The target is a bacterial NadR/Ttd14 AAA domain-containing protein.

Target sequence: MIIVNLFGAPGSGKSTGAAYIFSQLKMLGVDAELVTEFAKDKVWENNTEVLNNQTYVFGKQHFRISRCADKVDVIVTDSPLLLSAIYNHSELLGEEFNDLVAKIFKSYNSVNYFISRSKPYNPNGRLQTENESDGIADEIKTLLGRYDVKYTEVSGNTVGYDKIVEDVYRICR

Starting minibinder sequence: SRGPPRIDENMTPEEKERLKDLLSRMGLELSNMAKTPEEKAEAKQEMRTLEPLVASLGPFFAAVVAAI

Predicted starting complex, target first:
């Protein structure tokens, strides 16, 4: 089993890319599963207060992966487990939590991609400005470097997504 | 191996004690958040997903989960 992790800032196209890659792999006969962002479910439910507790958020995100990890060949996700290390502000947990998150993330076989924004940033319906989104992209790349996570950068469009499909299909064949 | 790799393999005794302390702090944070029996059951299920990764801590980890 391999996890395809799509990293990227808000507006990069990672959620669209995850759905596209998942659907293309299924059509190629790959036994694949799509794991979406738990936090987005809580936004739709108007229950965002739990999002301040990264033990809870990480536990939910990990559960969504672990429940199918032994049942499929590929998991495609737009919410890599490592992202909990960016969002952890708990003094109780401290940096030791971030190191645990990284260790659990690395315990899975994964291929990692950074999705670059291919269209002008559209702030409509988003909480972040363009500068905030670019800052999040830099934080993600810093985090990937800090934990020695190798990744391939691709465009957030069908050209970039098709490259990922080709790479993953070659691994599974 | 057929399951997820264990993260506690090759840990020193000191590293294991730090992991136990961290797991206790994670359990405390979930216990402070989970107020209803349903929320507690959910938090316990989420923590149980870590059990295979920390198999050498089995009895200790079970106590952390039970305390939520």
């Amino acid at each position: 089993m391999i996890i395809v992790n799509l990293f990227g800032a808000p507006g990069s196209g990672k959620s669209t890319g995850a759905a596209y890659i998942f659907s293309q792999l299924k059509m190629l006969g790959v036994d694949a599963e799509l794991v979406t962002e738990f936090a987005k479910d809580k936004v739709w439910e108007n229950n965002t207060e739990v999002l301040n507790n990264q033990t809870y958020v990480f536990g939910k995100q990990h559960f969504r992966i672990s429940r199918c990890a032994d049942k499929v060949d590929v998991i495609v996700t737009d919410s890599p487990l490592l992202l909990s290390a960016i969002y952890n502000h708990s003094e109780l947990l401290g940096e030791e939590f971030n190191d645990l998150v990284a260790k659990i993330f690395k315990s899975y076989n994964s291929v990692n991609y950074f999705i670059s924004r291919s269209k002008p940033y559209n702030p409509n319906g988003r909480l972040q400005t363009e500068n905030e989104s670019d800052g999040i992209a830099d934080e993600i790349k810093t985090l990937l470097g800090r934990y020695d996570v190798k990744y391939t950068e691709v465009s957030g469009n069908t050209v970039g997504y098709d490259k990922i499909v080709e790479d993953v299909y070659r691994i599974c064949r | 191996s057929r399951g997820p790799p264990r993260i506690d393999e090759n840990m020193t005794p000191e590293e294991k004690e730090r992991l136990k302390d961290l797991l206790s702090r994670m359990g405390l944070e979930l216990s402070n958040m989970a107020k209803t029996p349903e929320e507690k059951a959910e938090a316990k299920q989420e923590m149980r997903t870590l059990e295979p990764l920390v198999a050498s801590l089995g009895p200790f980890f079970a106590a952390v989960v039970a305390a939520i």

All structures and changes in binding described here are predicted, not measured.

Does the binder mutation R18E weaken the interaction with the target?

Prediction: Yes, it weakens it. Binder R18, in helix 1, grazes target E96, and the mutant cannot be placed reliably. Repulsion between the glutamates is a plausible cause. Only improvements are carried forward, so the starting sequence remains the best design so far.

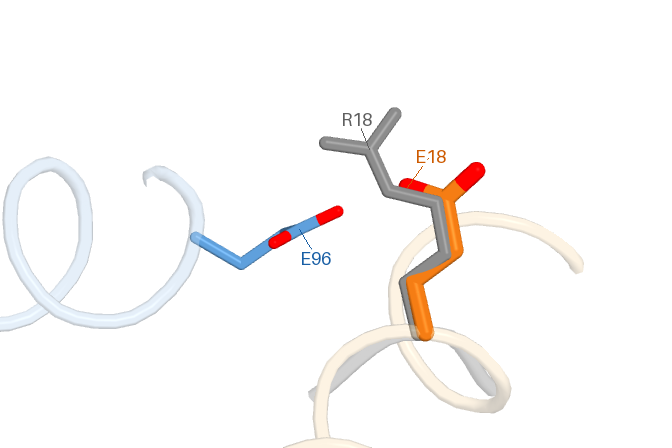
R18E is shown near target E96, with the old side chain gray, the new one orange and the target's residues blue. In every panel, a dashed line is a polar contact in that particular model; only those that persist from model to model count as bonds in the text.

Does M11Y make the binder bind better?

Prediction: No, it binds worse. Binder M11 lies in a loop and rests against target K103. The tyrosine mutant has no dependable pose, but a rigid ring may fit here less easily than flexible methionine.

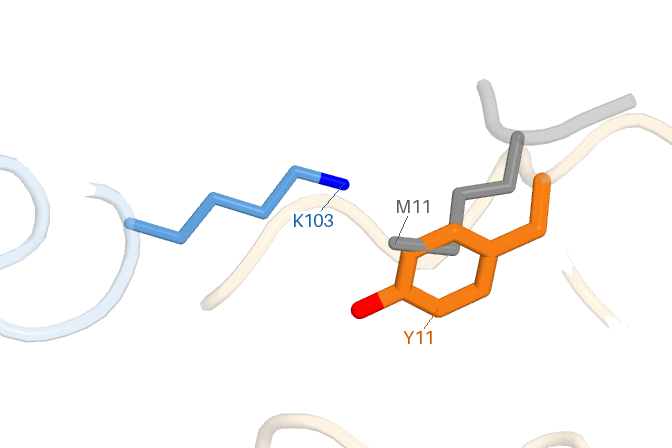
M11Y is shown with target K103.

Does E42V lose or gain affinity relative to the best design so far?

Prediction: Neither. Binder E42, in helix 2, lies against target Y56 and K60, hydrogen bonding to the first and forming a salt bridge with the second. Valine only brushes them, suggesting that glutamate's polar contacts bring little net benefit.

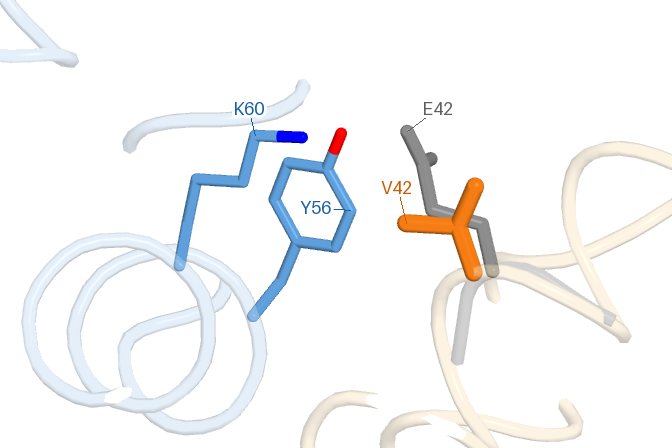
E42V is shown with target Y56 and K60.

Claim: R18D binds better than the best design so far. Agree or disagree?

Prediction: Disagree; it binds worse. The mutant's placement is uncertain. Both acidic replacements of binder R18 fare poorly, consistent with an unfavorable charge reversal near target E96.

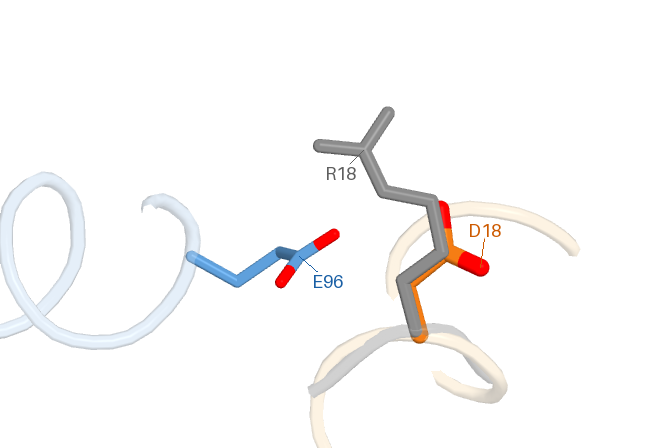
R18D is shown with target E96.

What happens to binding with L22S?

Prediction: It gets weaker. Binder L22, in helix 1, nestles against target E96, F97 and L100, whereas serine reaches only L100. Among other shifts, binder M26 also loses target F97. A small polar side chain probably leaves this largely hydrophobic patch poorly covered.

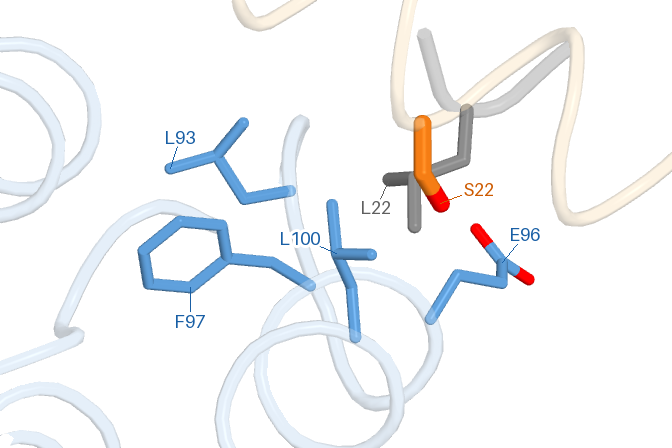
L22S is shown with target L93, E96, F97 and L100.

Does L22F weaken the interaction?

Prediction: Yes, greatly. No reliable pose emerges with phenylalanine. It is hydrophobic like leucine, so its bulk or flat shape may be the difficulty beside target F97 and L100.

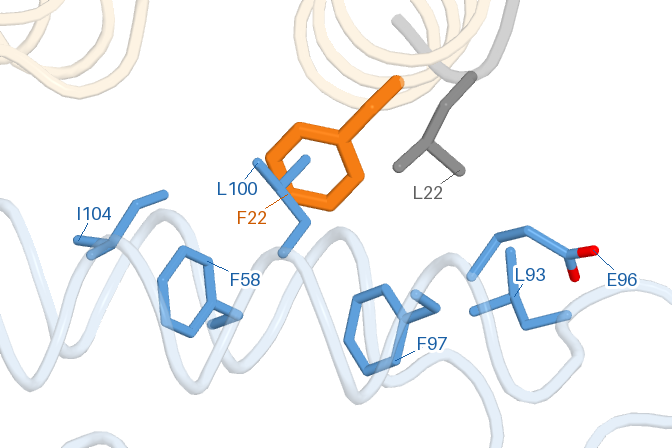
L22F is shown among target residues including E96, F97 and L100.

Does E42A improve binding?

Prediction: No, binding stays about the same. Alanine makes no lasting target contact, while binder E46 gains a hydrogen bond to the backbone of target K60 and leaves target G59. As with valine, the glutamate appears dispensable.

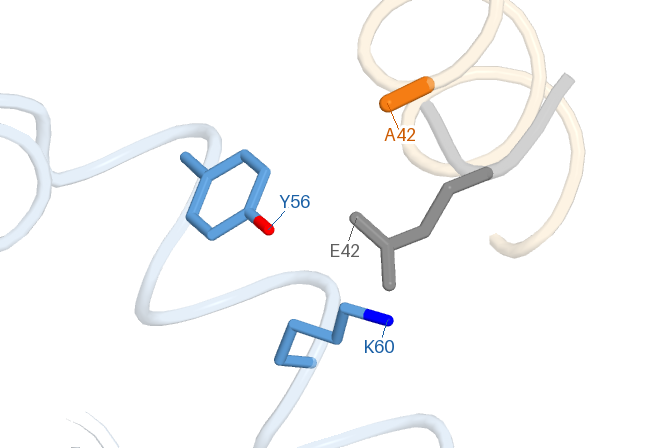
E42A is shown with target Y56 and K60.

Is affinity lost or gained with L22W?

Prediction: Much affinity is lost. The tryptophan mutant cannot be positioned with confidence. Taken with serine and phenylalanine, it suggests that the target surface facing binder position 22 needs hydrophobic cover but lacks room for a ring.

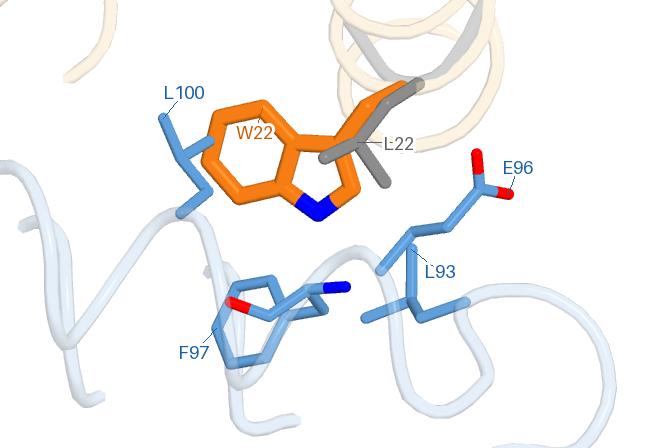
L22W is laid onto the earlier design's pose beside target L93, E96, F97 and L100.

Claim: E29Q binds better than the best design so far. Agree or disagree?

Prediction: Agree, it binds better. In helix 1, binder Q29 retains glutamate's packing against target N53 and L93 and its hydrogen bonds to target T55 and S90. It adds a hydrogen bond to the T55 backbone, and its own backbone bonds to N53. An amide can donate hydrogen bonds where a carboxylate only accepts, which likely suits this site. E29Q is carried forward.

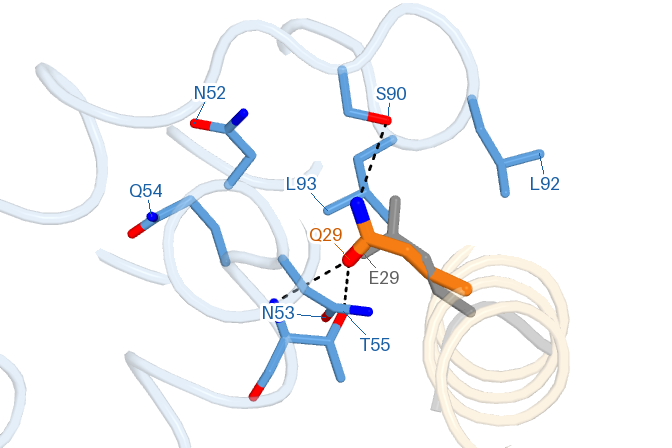
E29Q is shown among target residues including N53, T55, S90 and L93.

How does binding respond to Q29Y?

Prediction: It gets far weaker. The mutant's bound arrangement is unresolved. Tyrosine is probably too large to reproduce glutamine's hydrogen bonds around target T55 and S90, and binder Q29 stays.

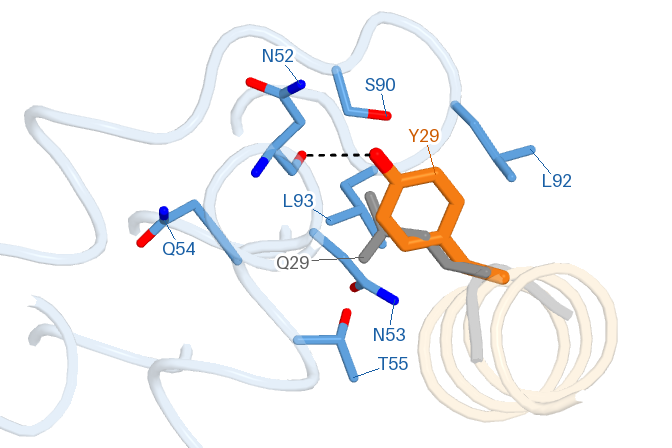
Q29Y is shown among target residues including N53, T55, S90 and L93.

Does M26I weaken the interaction?

Prediction: Yes, severely. Binder M26 reaches from helix 1 to target T55, L93, F97 and L100. Isoleucine yields no trustworthy pose; being shorter and branched near the backbone, it may be unable to fill the same space.

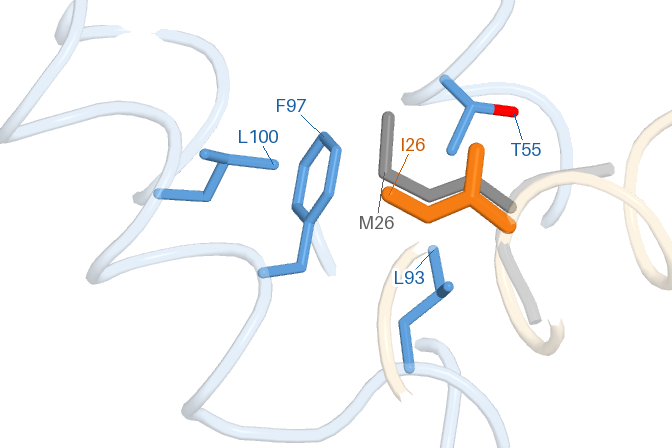
M26I is shown with target T55, L93, F97 and L100.

Does K35Y make the binder bind better?

Prediction: No, binding is roughly unchanged. Binder K35, in a loop, forms a salt bridge with target E49, while tyrosine finds no steady partner. Binder E42 loses target Y56, but binder A43, E46 and L50 pick up target Y56, F63 and H62 respectively, perhaps offsetting the losses. K35 stays.

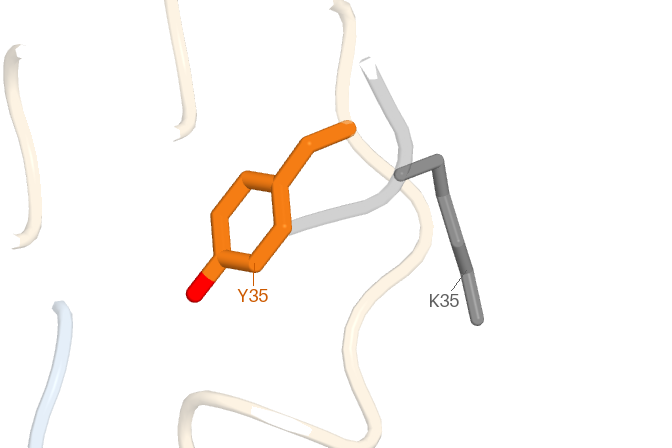
K35Y is shown with the old binder laid onto the new pose and no target residue close enough to draw.

Does E42D lose or gain affinity relative to the best design so far?

Prediction: It gains affinity. Aspartate keeps the hydrogen bond and packing with target Y56 and the salt bridge with target K60, losing only the packing against K60. The contacts alone do not explain the gain. Since valine and alanine are neutral changes, the bonds may pay off only with a shorter acid that has less flexibility to lose. E42D joins E29Q.

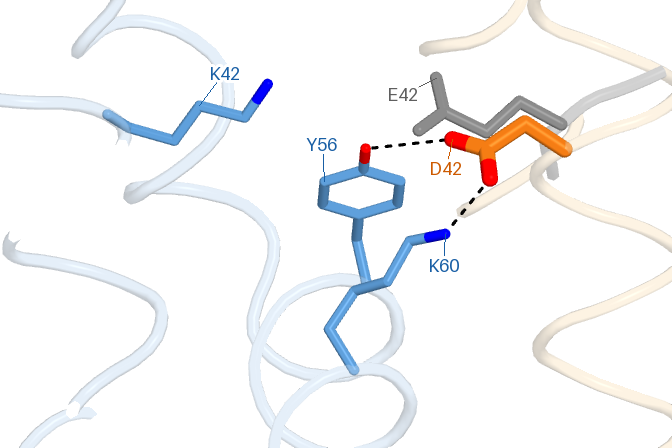
E42D is shown with target K42, Y56 and K60.

Claim: L30Y binds better than the best design so far. Agree or disagree?

Prediction: Disagree; it binds far worse. Tyrosine, like leucine, meets target T55 and Y56 from helix 1. Some contacts form elsewhere, but binder Q29 loses its hydrogen bond to the T55 backbone, binder D42 loses its bond to Y56, and binder M26 leaves target L93. The larger ring seems to disturb its neighbors' fit.

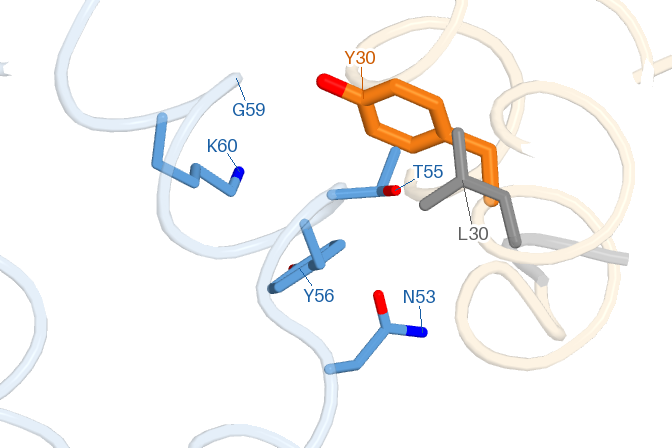
L30Y is shown among target residues including T55 and Y56.

What happens to binding with E46N?

Prediction: It improves. In helix 2, binder N46 still lies against target Y56, G59 and K60, but hydrogen bonds to the backbone of Y56 instead of K60. A shorter, neutral amide may sit more comfortably than a charged group this close to the target helix. E46N is carried forward.

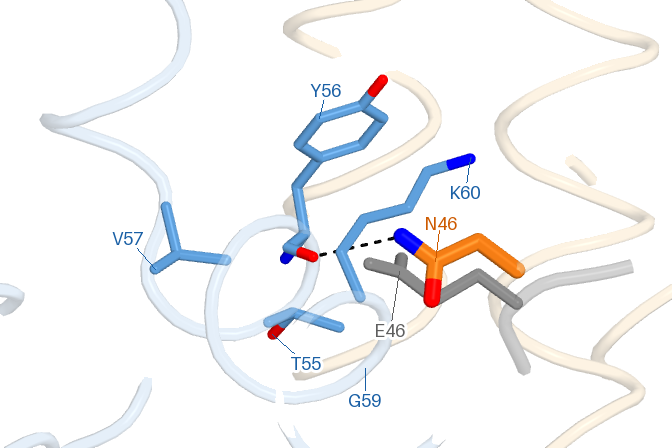
E46N is shown among target residues including Y56, G59 and K60.

Does L53H weaken the interaction?

Prediction: Yes, by a wide margin. Binder L53, in helix 2, touches target H62 and I104. Histidine keeps I104, meets target Y108 and hydrogen bonds to H62 and Y108, yet binder M11 loses target K103 and binder N46 loses target K60. The new bonds may not repay the cost of burying a polar ring.

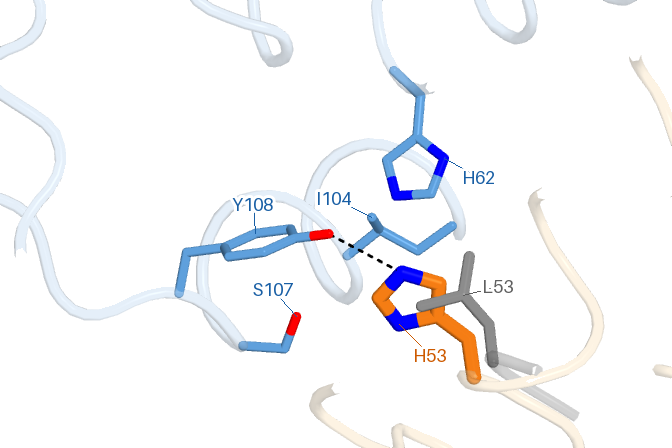
L53H is shown with target H62, I104, S107 and Y108.

Does L28F improve binding?

Prediction: No, it binds worse. Both leucine and phenylalanine rest on target L92 from helix 1, so the contacts leave the loss unexplained.

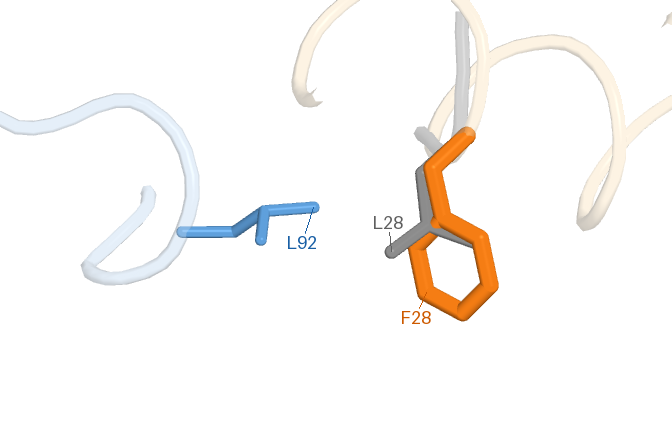
L28F is shown with target L92.

Is affinity lost or gained when R18E is added to the best design so far?

Prediction: Affinity is lost, as in the starting design. Arginine's glancing contact with target E96 disappears, and glutamate makes no persistent contact of its own. Charges act at a distance, so repulsion remains a reasonable explanation.

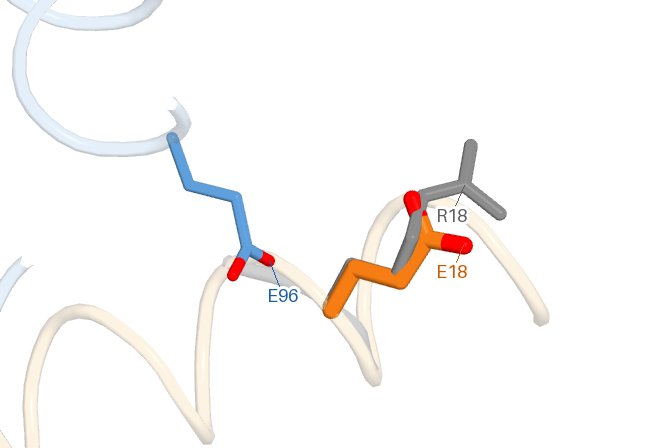
R18E is shown with target E96.

The best design overall is E29Q/E42D/E46N, which has a confidently modelled interface and is predicted to bind far better than the start.

Final sequence: SRGPPRIDENMTPEEKERLKDLLSRMGLQLSNMAKTPEEKADAKQNMRTLEPLVASLGPFFAAVVAAI

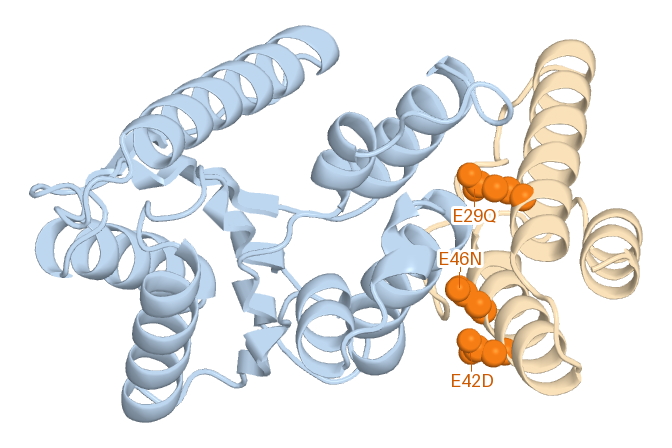
The final complex shows the target in pale blue, the binder in pale orange and the side chains changed from the start as orange spheres.

Against this target, the predictions favor a binder with closely fitted, nonaromatic hydrophobic side chains: L22 and M26 over target F97 and L100, L28 on target L92, L30 against target T55 and Y56, and L53 beside target H62 and I104. Alongside these, they favor well-placed polar groups on the binder: an amide at 29 bonding to target T55, a short acid at 42 linking target Y56 and K60, and a short amide at 46 reaching the target Y56 backbone.

The predictions disfavor the aromatic replacements tried at binder positions 11, 22, 28, 29 and 30, as well as serine at 22, isoleucine at 26, histidine at 53 and a negative charge at 18, near target E96. New hydrogen bonds look most useful where the surrounding packing stays intact.